# Mutations in an antibody Fv against a bacterial glutaredoxin-like protein

The starting design is a 225-residue antibody Fv that sits across loops and neighbouring helices of its target, a bacterial glutaredoxin-like protein of the TM0996/MTH895 family.

Target sequence: MEIKVLGTGCNNCKKTKAVVADAIKELGLDVAVTEVQDIPSIMAYGVMSTPAIVIDEKVVSTGRVPAKSQVIQMIRQAS

Starting design: VH: EVTLKESGPALVKPTQTLTLTCTFSGFSATDNDIGVGWIRQPPGKALEWLANIAVKAPDAYNPSLKNRLTISKDTSKNQVVLTMTNMDPVDTATYYCARITLLAIDVWGQGTMVTVSS VL: DIQMTQSPSSLSASVGDRVTITCLASEDIDIFLAWYQQKPGKAPKLLIYAASTLQSGVPSRFSGSGSGTDYTLTISSLQPEDFATYYCQQYYDEYPTFGGGTKVEIK

Predicted structure:
Amino acid sequence: MEIKVLGTGCNNCKKTKAVVADAIKELGLDVAVTEVQDIPSIMAYGVMSTPAIVIDEKVVSTGRVPAKSQVIQMIRQAS
Amino acid sequence: EVTLKESGPALVKPTQTLTLTCTFSGFSATDNDIGVGWIRQPPGKALEWLANIAVKAPDAYNPSLKNRLTISKDTSKNQVVLTMTNMDPVDTATYYCARITLLAIDVWGQGTMVTVSS
Amino acid sequence: DIQMTQSPSSLSASVGDRVTITCLASEDIDIFLAWYQQKPGKAPKLLIYAASTLQSGVPSRFSGSGSGTDYTLTISSLQPEDFATYYCQQYYDEYPTFGGGTKVEIK
Repeated sequence: MEIKVLGTGCNNCKKTKAVVADAIKELGLDVAVTEVQDIPSIMAYGVMSTPAIVIDEKVVSTGRVPAKSQVIQMIRQAS
Repeated sequence: EVTLKESGPALVKPTQTLTLTCTFSGFSATDNDIGVGWIRQPPGKALEWLANIAVKAPDAYNPSLKNRLTISKDTSKNQVVLTMTNMDPVDTATYYCARITLLAIDVWGQGTMVTVSS
Repeated sequence: DIQMTQSPSSLSASVGDRVTITCLASEDIDIFLAWYQQKPGKAPKLLIYAASTLQSGVPSRFSGSGSGTDYTLTISSLQPEDFATYYCQQYYDEYPTFGGGTKVEIK
């Protein structure tokens, strides 16, 4: 499982990365989280807003900071 | 070049469902970095975003209208369809489809006027 | 919901004038701001994206500036074809919103 956070490093991007890290820790997973900050690379994922969360190359969230419970659900659905 | 054209009824009665079709050319519905969106403008008023559809991202809807809107695409016909339920006279507007990227709404259709009246 | 407050709502100017239009976001939108021009009976046209990047084919008399919450569109020397309504739009979150518009009229 590979998890990416797309965004330019704005405040909401930082919050999203933190929420994703917390969700992984609560699930007891050993999953690396990659940040993608380069605009052309972000656009290649087909998102229309940031921050975005990508799990195994599937976009699961855009344009908001999700709650930790929502991220846990996204990770469980990808598993 | 890149064009988008809206089609649908000019007149809808209150409570009816509006269905609008956007037919586009000069880009593919399968292009990952491009989406199609809908924006409306009531006469003499500001622009209001309605919905976006893209290849990989989830569909996005204006939260004030979310339960009334459905957006879908037919990649074989280069078409995007917007459905809006329970139309009301306040929904009278020009409806635009447009090409959307992460960075902007860069190409707009000519718009289609939809009047909602009994 | 990010609210965009655009000012003034209208202005009158002469050909050759420098025109400045302001857009204020209710929260930090990190340069994810676009400017559009709309002439009566026509679709909007993209002028500027990413707060300051000029769209291809747009005359260099148009410029954008700002960051955070405060953004400005400037027309350095107004031309007859520039009499139109101008809109700002944020695209920072998944729910893009537009300013109320600024109508630029001939004096």

The prefixes H: and L: mark the heavy and light chains, and unprefixed residues belong to the target. Numbering is sequential along each chain. All structures and binding effects are computed estimates that await experimental confirmation.

In CDR-H3, H:L102 rests against I42, M43, M48 and S49. H:I100 and H:A54 also meet M48, while H:L103 and H:D33 meet M43. H:K56 lies against Y45, and H:N32 shares a backbone hydrogen bond with G46. In the light chain, L:D30 hydrogen-bonds to T8, L:Y92 covers C10 and N12, and L:E94 contacts G63. Each design is made from, and compared with, the best so far, called the incumbent.

## I to L at position H:100

Computed against the starting design, I to L at position H:100 is negative for binding. The CDR-H3 isoleucine lies against M48, whereas the leucine variant cannot be placed reliably on the target. The two side chains match in size and differ in branching, which suggests that shape matters here.

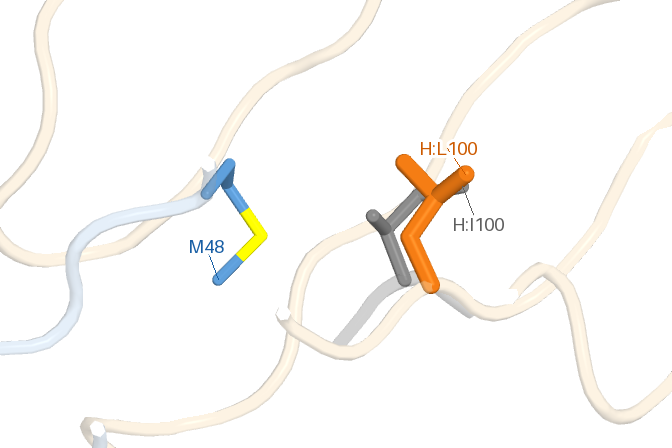
I to L at position H:100 beside M48, with the old side chain in gray, the new one in orange and the target in blue. These views use one predicted model apiece and draw its polar contacts as dashes; the description keeps to bonds found in a majority of the models.

## L to R at position H:102

Turning to L to R at position H:102, the mutation is predicted to hurt binding severely. Leucine spans I42 and M43 on a target helix and M48 and S49 on the following loop. With arginine, no dependable binding mode emerges. This largely nonpolar patch probably offers little compensation for burying a long, charged side chain.

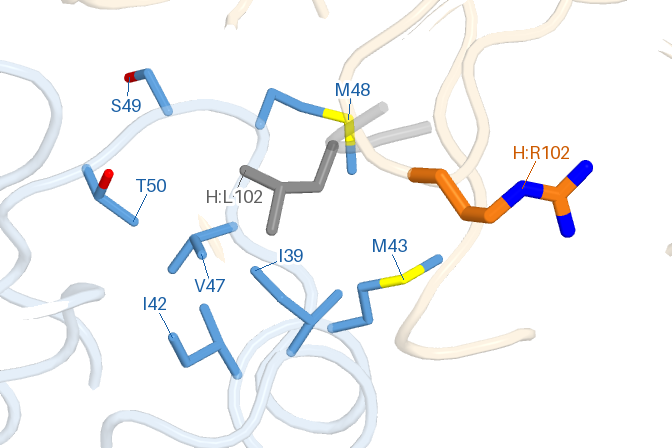
L to R at position H:102, overlaid on the earlier pose, with I39, I42, M43 and V47 to T50.

## Y to N at position L:92

The variant with Y to N at position L:92 shows essentially unchanged predicted binding. The CDR-L3 tyrosine covers C10 and N12, while asparagine only grazes C10 and T50. The adjacent L:D93 gains a hydrogen bond to N12, which may offset the lost packing. The starting design remains the incumbent.

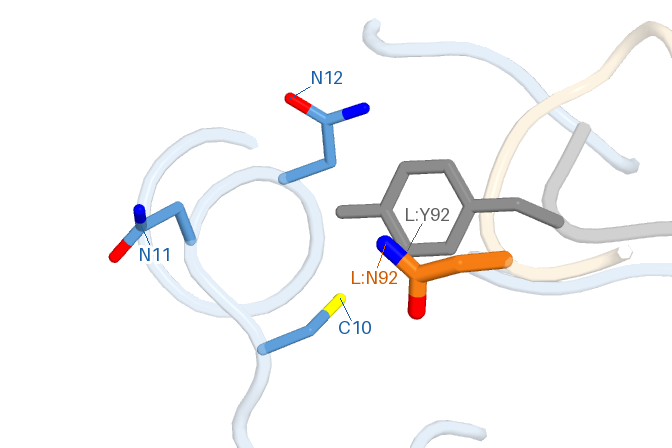
Y to N at position L:92, with C10, N11 and N12.

## D to R at position H:33

Once D to R at position H:33 is introduced, binding is expected to increase, and the mutation is carried forward. Both side chains reach from CDR-H1 to M43, so the contacts alone do not explain the gain. Arginine's longer aliphatic stem or the reversal of charge could contribute.

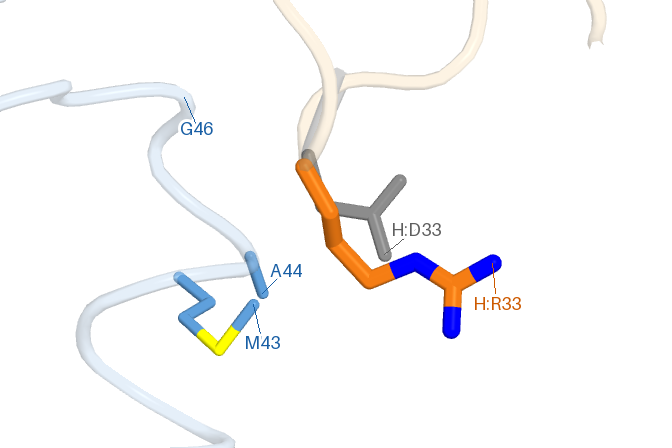
D to R at position H:33, with M43, A44 and G46.

## D to N at position H:59

Computed against the new incumbent, D to N at position H:59 is flat for binding and is not retained. This CDR-H2 position makes no persistent target contact before or after. Removing its charge while preserving its shape appears to matter little.

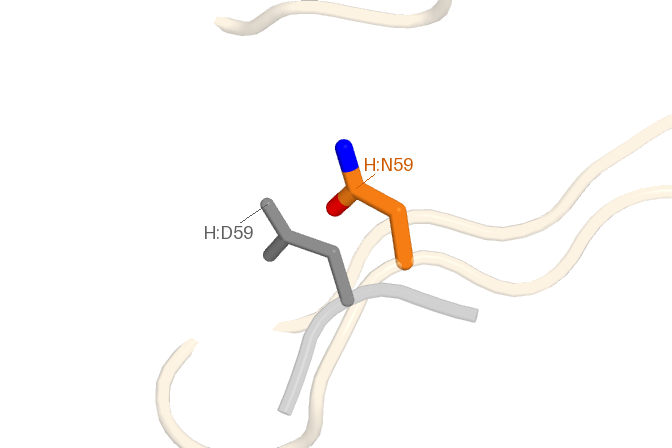
D to N at position H:59, with no target residue near enough to draw.

## T to N at position H:101

As for T to N at position H:101, it sharply weakens predicted binding. The CDR-H3 threonine only brushes M43 and M48, yet the asparagine variant has no well-defined placement. Such light contacts do not account for so large a loss. Threonine may instead help shape the loop that presents H:L102 and H:L103.

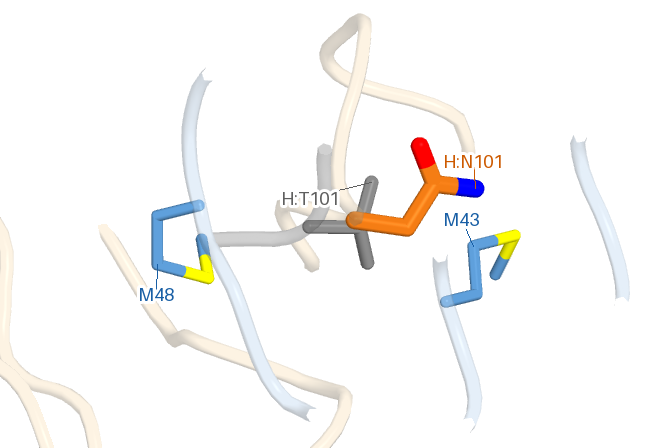
T to N at position H:101, with M43 and M48.

## D to Q at position L:28

The design with D to Q at position L:28 shows about the same modelled binding as the incumbent and is set aside. The CDR-L1 aspartate skims N11, and the longer, neutral glutamine makes no lasting contact. That peripheral touch seems dispensable.

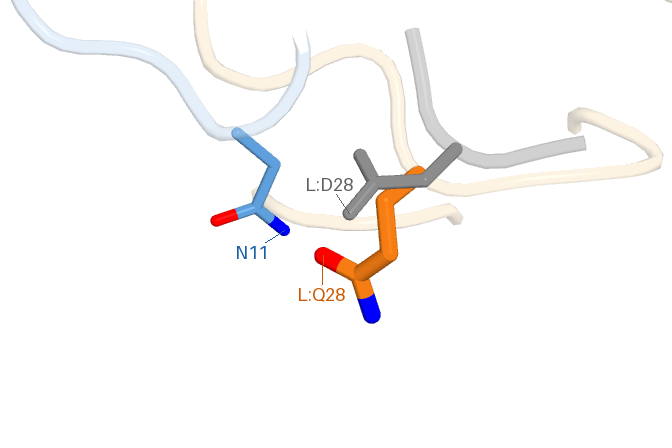
D to Q at position L:28, with N11.

## A to V at position H:57

With A to V at position H:57, binding is expected to rise, and this design becomes the incumbent. The CDR-H2 alanine lightly touches G46 and V47 in a loop and the strand residues V59 and T62. Valine keeps these contacts and just reaches M48, while H:K56 gains packing against G46. The added methyl groups plausibly fill a shallow, partly nonpolar space.

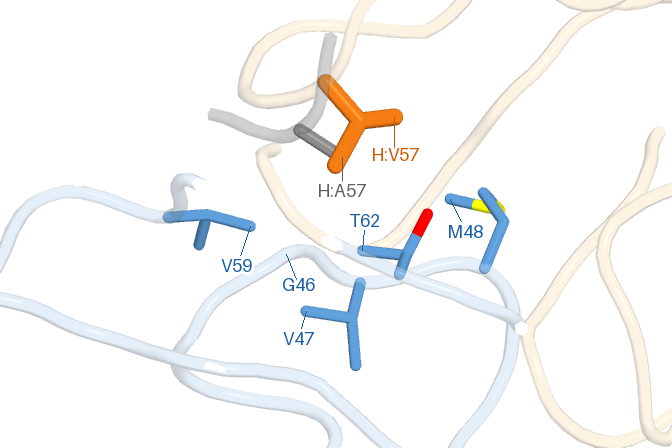
A to V at position H:57, with G46, V47, M48, V59 and T62.

## N to V at position H:32

The computed effect of N to V at position H:32 is neutral, and the incumbent stands. In the incumbent, this CDR-H1 asparagine makes only glancing contact with A44, G46 and M48. Valine settles against G46, but a glycine offers little nonpolar surface, which may be why the closer fit brings no advantage.

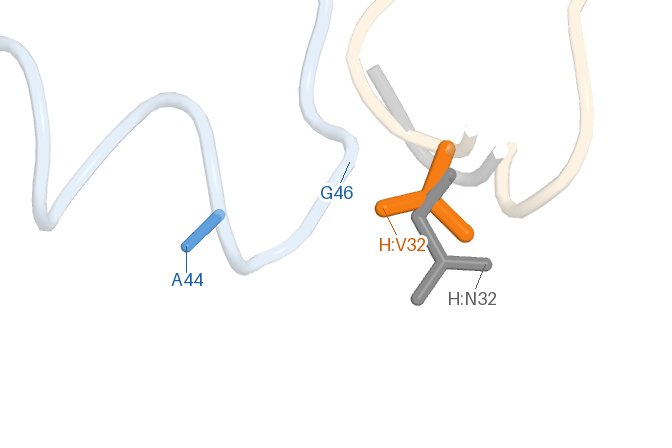
N to V at position H:32, with A44 and G46.

## Y to N at position L:91

Turning to Y to N at position L:91, the mutation is predicted to help binding greatly and is carried forward. The CDR-L3 tyrosine has no stable target contact, and asparagine only grazes M48, so direct contacts leave the size of the gain unexplained. Removing a bulky ring may let the surrounding antibody loops settle more favourably.

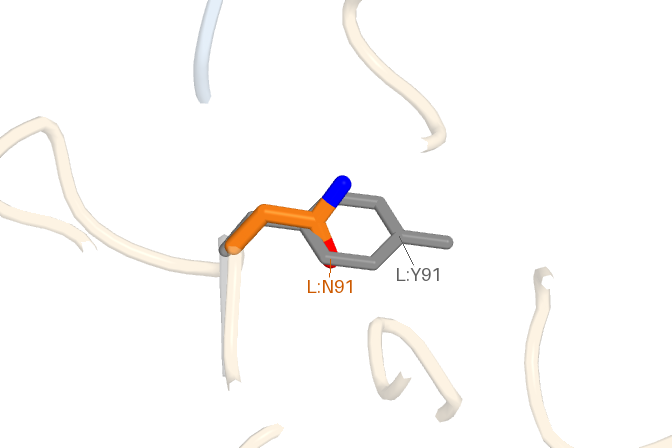
Y to N at position L:91, with no target residue close enough to show.

## A to V at position H:54

The variant with A to V at position H:54 shows reduced predicted binding. Both residues contact M48 from CDR-H2. Elsewhere, H:V57 gains packing against V47 and V59, and L:Y92 gains a backbone hydrogen bond with T50. These additions do not explain the loss, although the branched side chain might crowd M48 or strain its own loop.

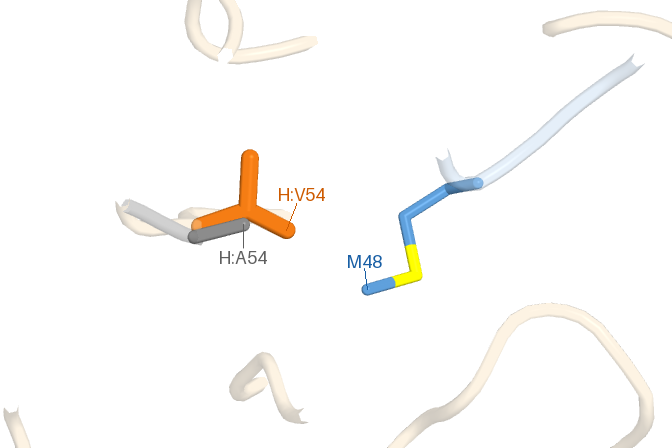
A to V at position H:54, with M48.

## L to G at position H:103

Once L to G at position H:103 is made, binding is expected to fall far below that of the incumbent. Leucine rests on the helical residues I39 and M43, whereas the glycine variant's placement is uncertain. Glycine probably both uncovers this hydrophobic surface and loosens CDR-H3.

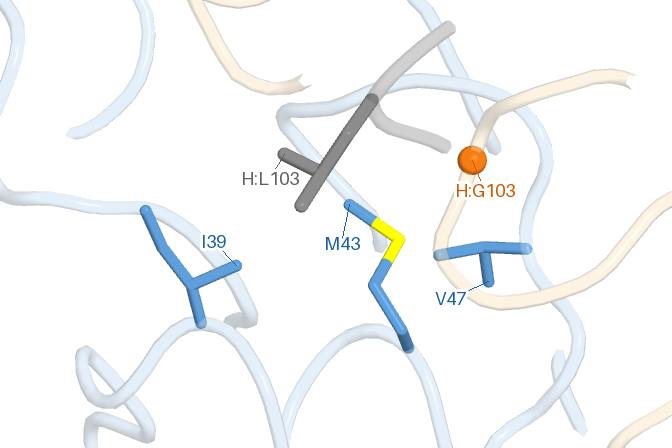
L to G at position H:103, with I39, M43 and V47.

## T to V at position H:101

Computed against the incumbent, T to V at position H:101 is strongly negative for binding. The faint contacts with M43 and M48 no longer persist. Valine keeps threonine's branched shape without its hydroxyl, while the earlier asparagine keeps polarity without the shape. Together they suggest that CDR-H3 needs both features.

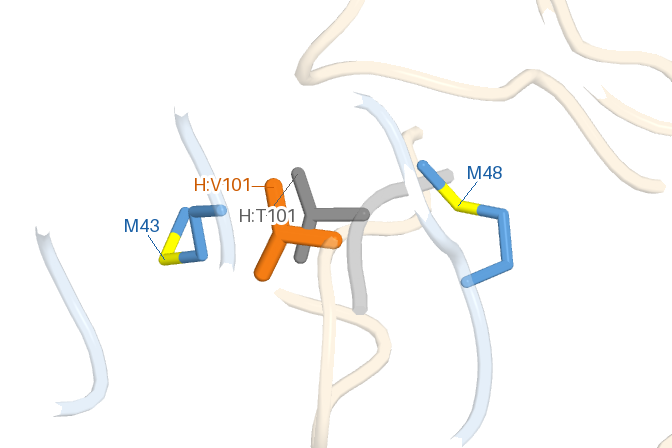
T to V at position H:101, with M43 and M48.

## G to A at position H:35

As for G to A at position H:35, it makes little difference to predicted binding and is not kept. The new methyl group in CDR-H1 turns a marginal contact with M48 into a firmer one, and H:V57 gains packing against V59. There appears to be room for alanine but little benefit from it.

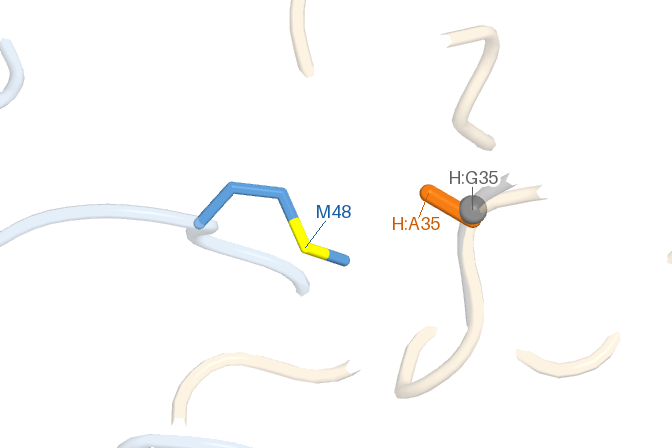
G to A at position H:35, with M48.

## V to N at position H:57

The design with V to N at position H:57 shows greatly reduced modelled binding. Asparagine still brushes G46, V47, M48 and T62 but loses V59, and H:K56 no longer lies against G46. An amide is probably costly to desolvate beside these mostly nonpolar residues, consistent with the advantage of valine over alanine.

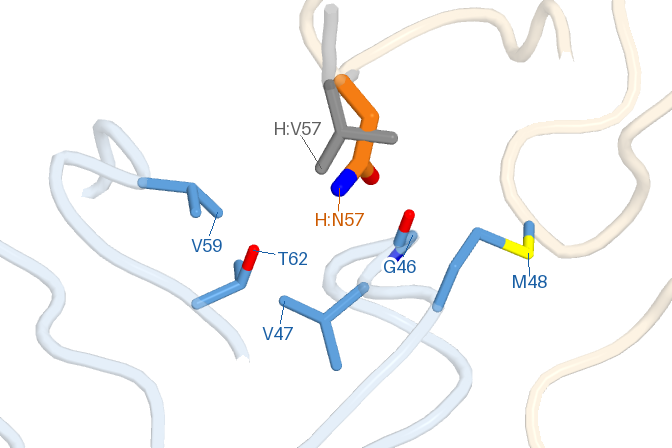
V to N at position H:57, with G46, V47, M48, V59 and T62.

## Y to E at position L:92

With Y to E at position L:92, binding is expected to decrease. In the incumbent, tyrosine rests on C10 and hydrogen-bonds to N12. Glutamate trades these for weak contacts with C10, N12, S49, T50 and P51. Since neutral asparagine is tolerated in the starting design, the charge may matter more than the missing ring, although the backgrounds differ.

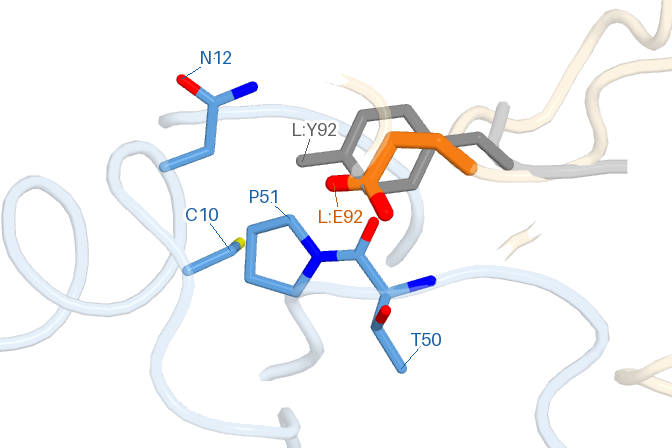
Y to E at position L:92, with C10, N12, T50 and P51.

## L to H at position H:102

The computed effect of L to H at position H:102 is negative for binding. Histidine lies along V47, M48, S49 and T50, hydrogen-bonding to T50 and the M48 backbone. It gives up I42 and M43, however, and H:A54 loses its packing against M48. As with arginine, polar groups seem a poor substitute for leucine's hydrophobic bridge between helix and loop.

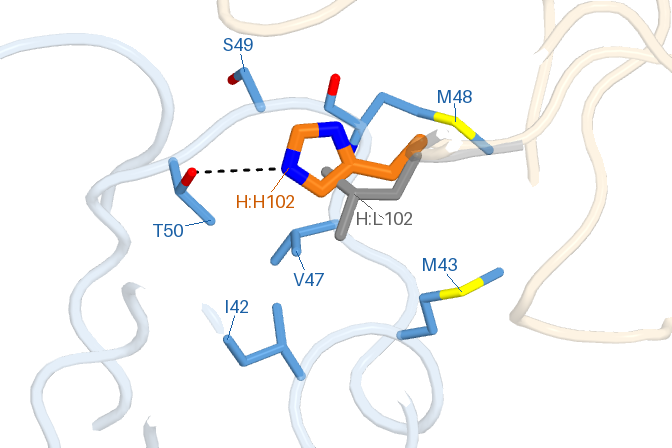
L to H at position H:102, with I42, M43 and V47 to T50.

## Y to W at position L:92

Turning to Y to W at position L:92, the mutation is predicted to hurt binding. Tryptophan spreads over C10, N12, T50 and P51 but lacks tyrosine's hydrogen bond to N12. Glutamate also loses that bond, whereas the tolerated asparagine variant gains one through L:D93. A polar partner for N12 may therefore count for more than a larger ring.

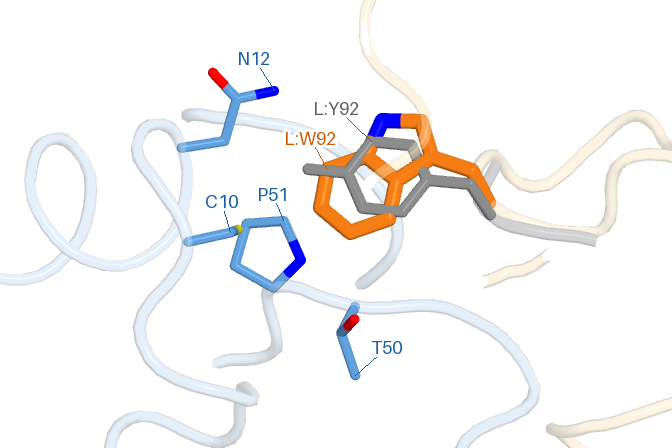
Y to W at position L:92, with C10, N12, T50 and P51.

## D to R at H:33, A to V at H:57 and Y to N at L:91 together

The best design overall carries these three mutations. It is predicted to bind far better than the starting design, and its interface is modelled with confidence.

Final design: VH: EVTLKESGPALVKPTQTLTLTCTFSGFSATDNRIGVGWIRQPPGKALEWLANIAVKVPDAYNPSLKNRLTISKDTSKNQVVLTMTNMDPVDTATYYCARITLLAIDVWGQGTMVTVSS VL: DIQMTQSPSSLSASVGDRVTITCLASEDIDIFLAWYQQKPGKAPKLLIYAASTLQSGVPSRFSGSGSGTDYTLTISSLQPEDFATYYCQQNYDEYPTFGGGTKVEIK

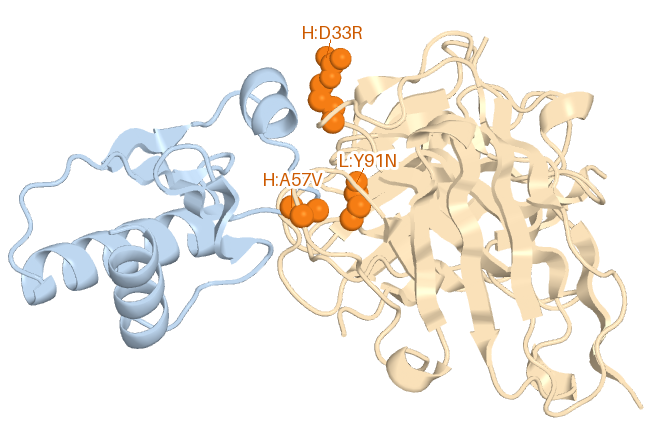
The whole final complex, with the target in pale blue, the binder in pale orange and the side chains that differ from the start as orange spheres.

## What the predictions favour

The predictions favour a binder that covers I39, I42, M43 and M48 with well-fitted aliphatic side chains. Leucines at H:102 and H:103 carry this part of the interface, supported by isoleucine at H:100 and threonine at H:101. Around them, the preferences are a small alanine at H:54, a nonpolar valine at H:57 and arginine over aspartate at H:33.

In the light chain, the predictions favour compact asparagine over tyrosine at L:91, with tyrosine at L:92 covering C10 and hydrogen-bonding to N12. The final model also has L:D30 hydrogen-bonded to T8, L:F32 against T8 and I39, and L:E94 in a salt bridge with R64, although no mutation tests these positions.

The changes to avoid are charged or polar side chains at H:102, an amide at H:57, extra bulk at H:54, glycine at H:103, and glutamate or tryptophan at L:92. Even conservative replacements at H:100 and H:101 lower predicted binding. Additional contacts alone are an unreliable guide, and the predictions favour side chains that preserve the hydrophobic fit around M43 and M48.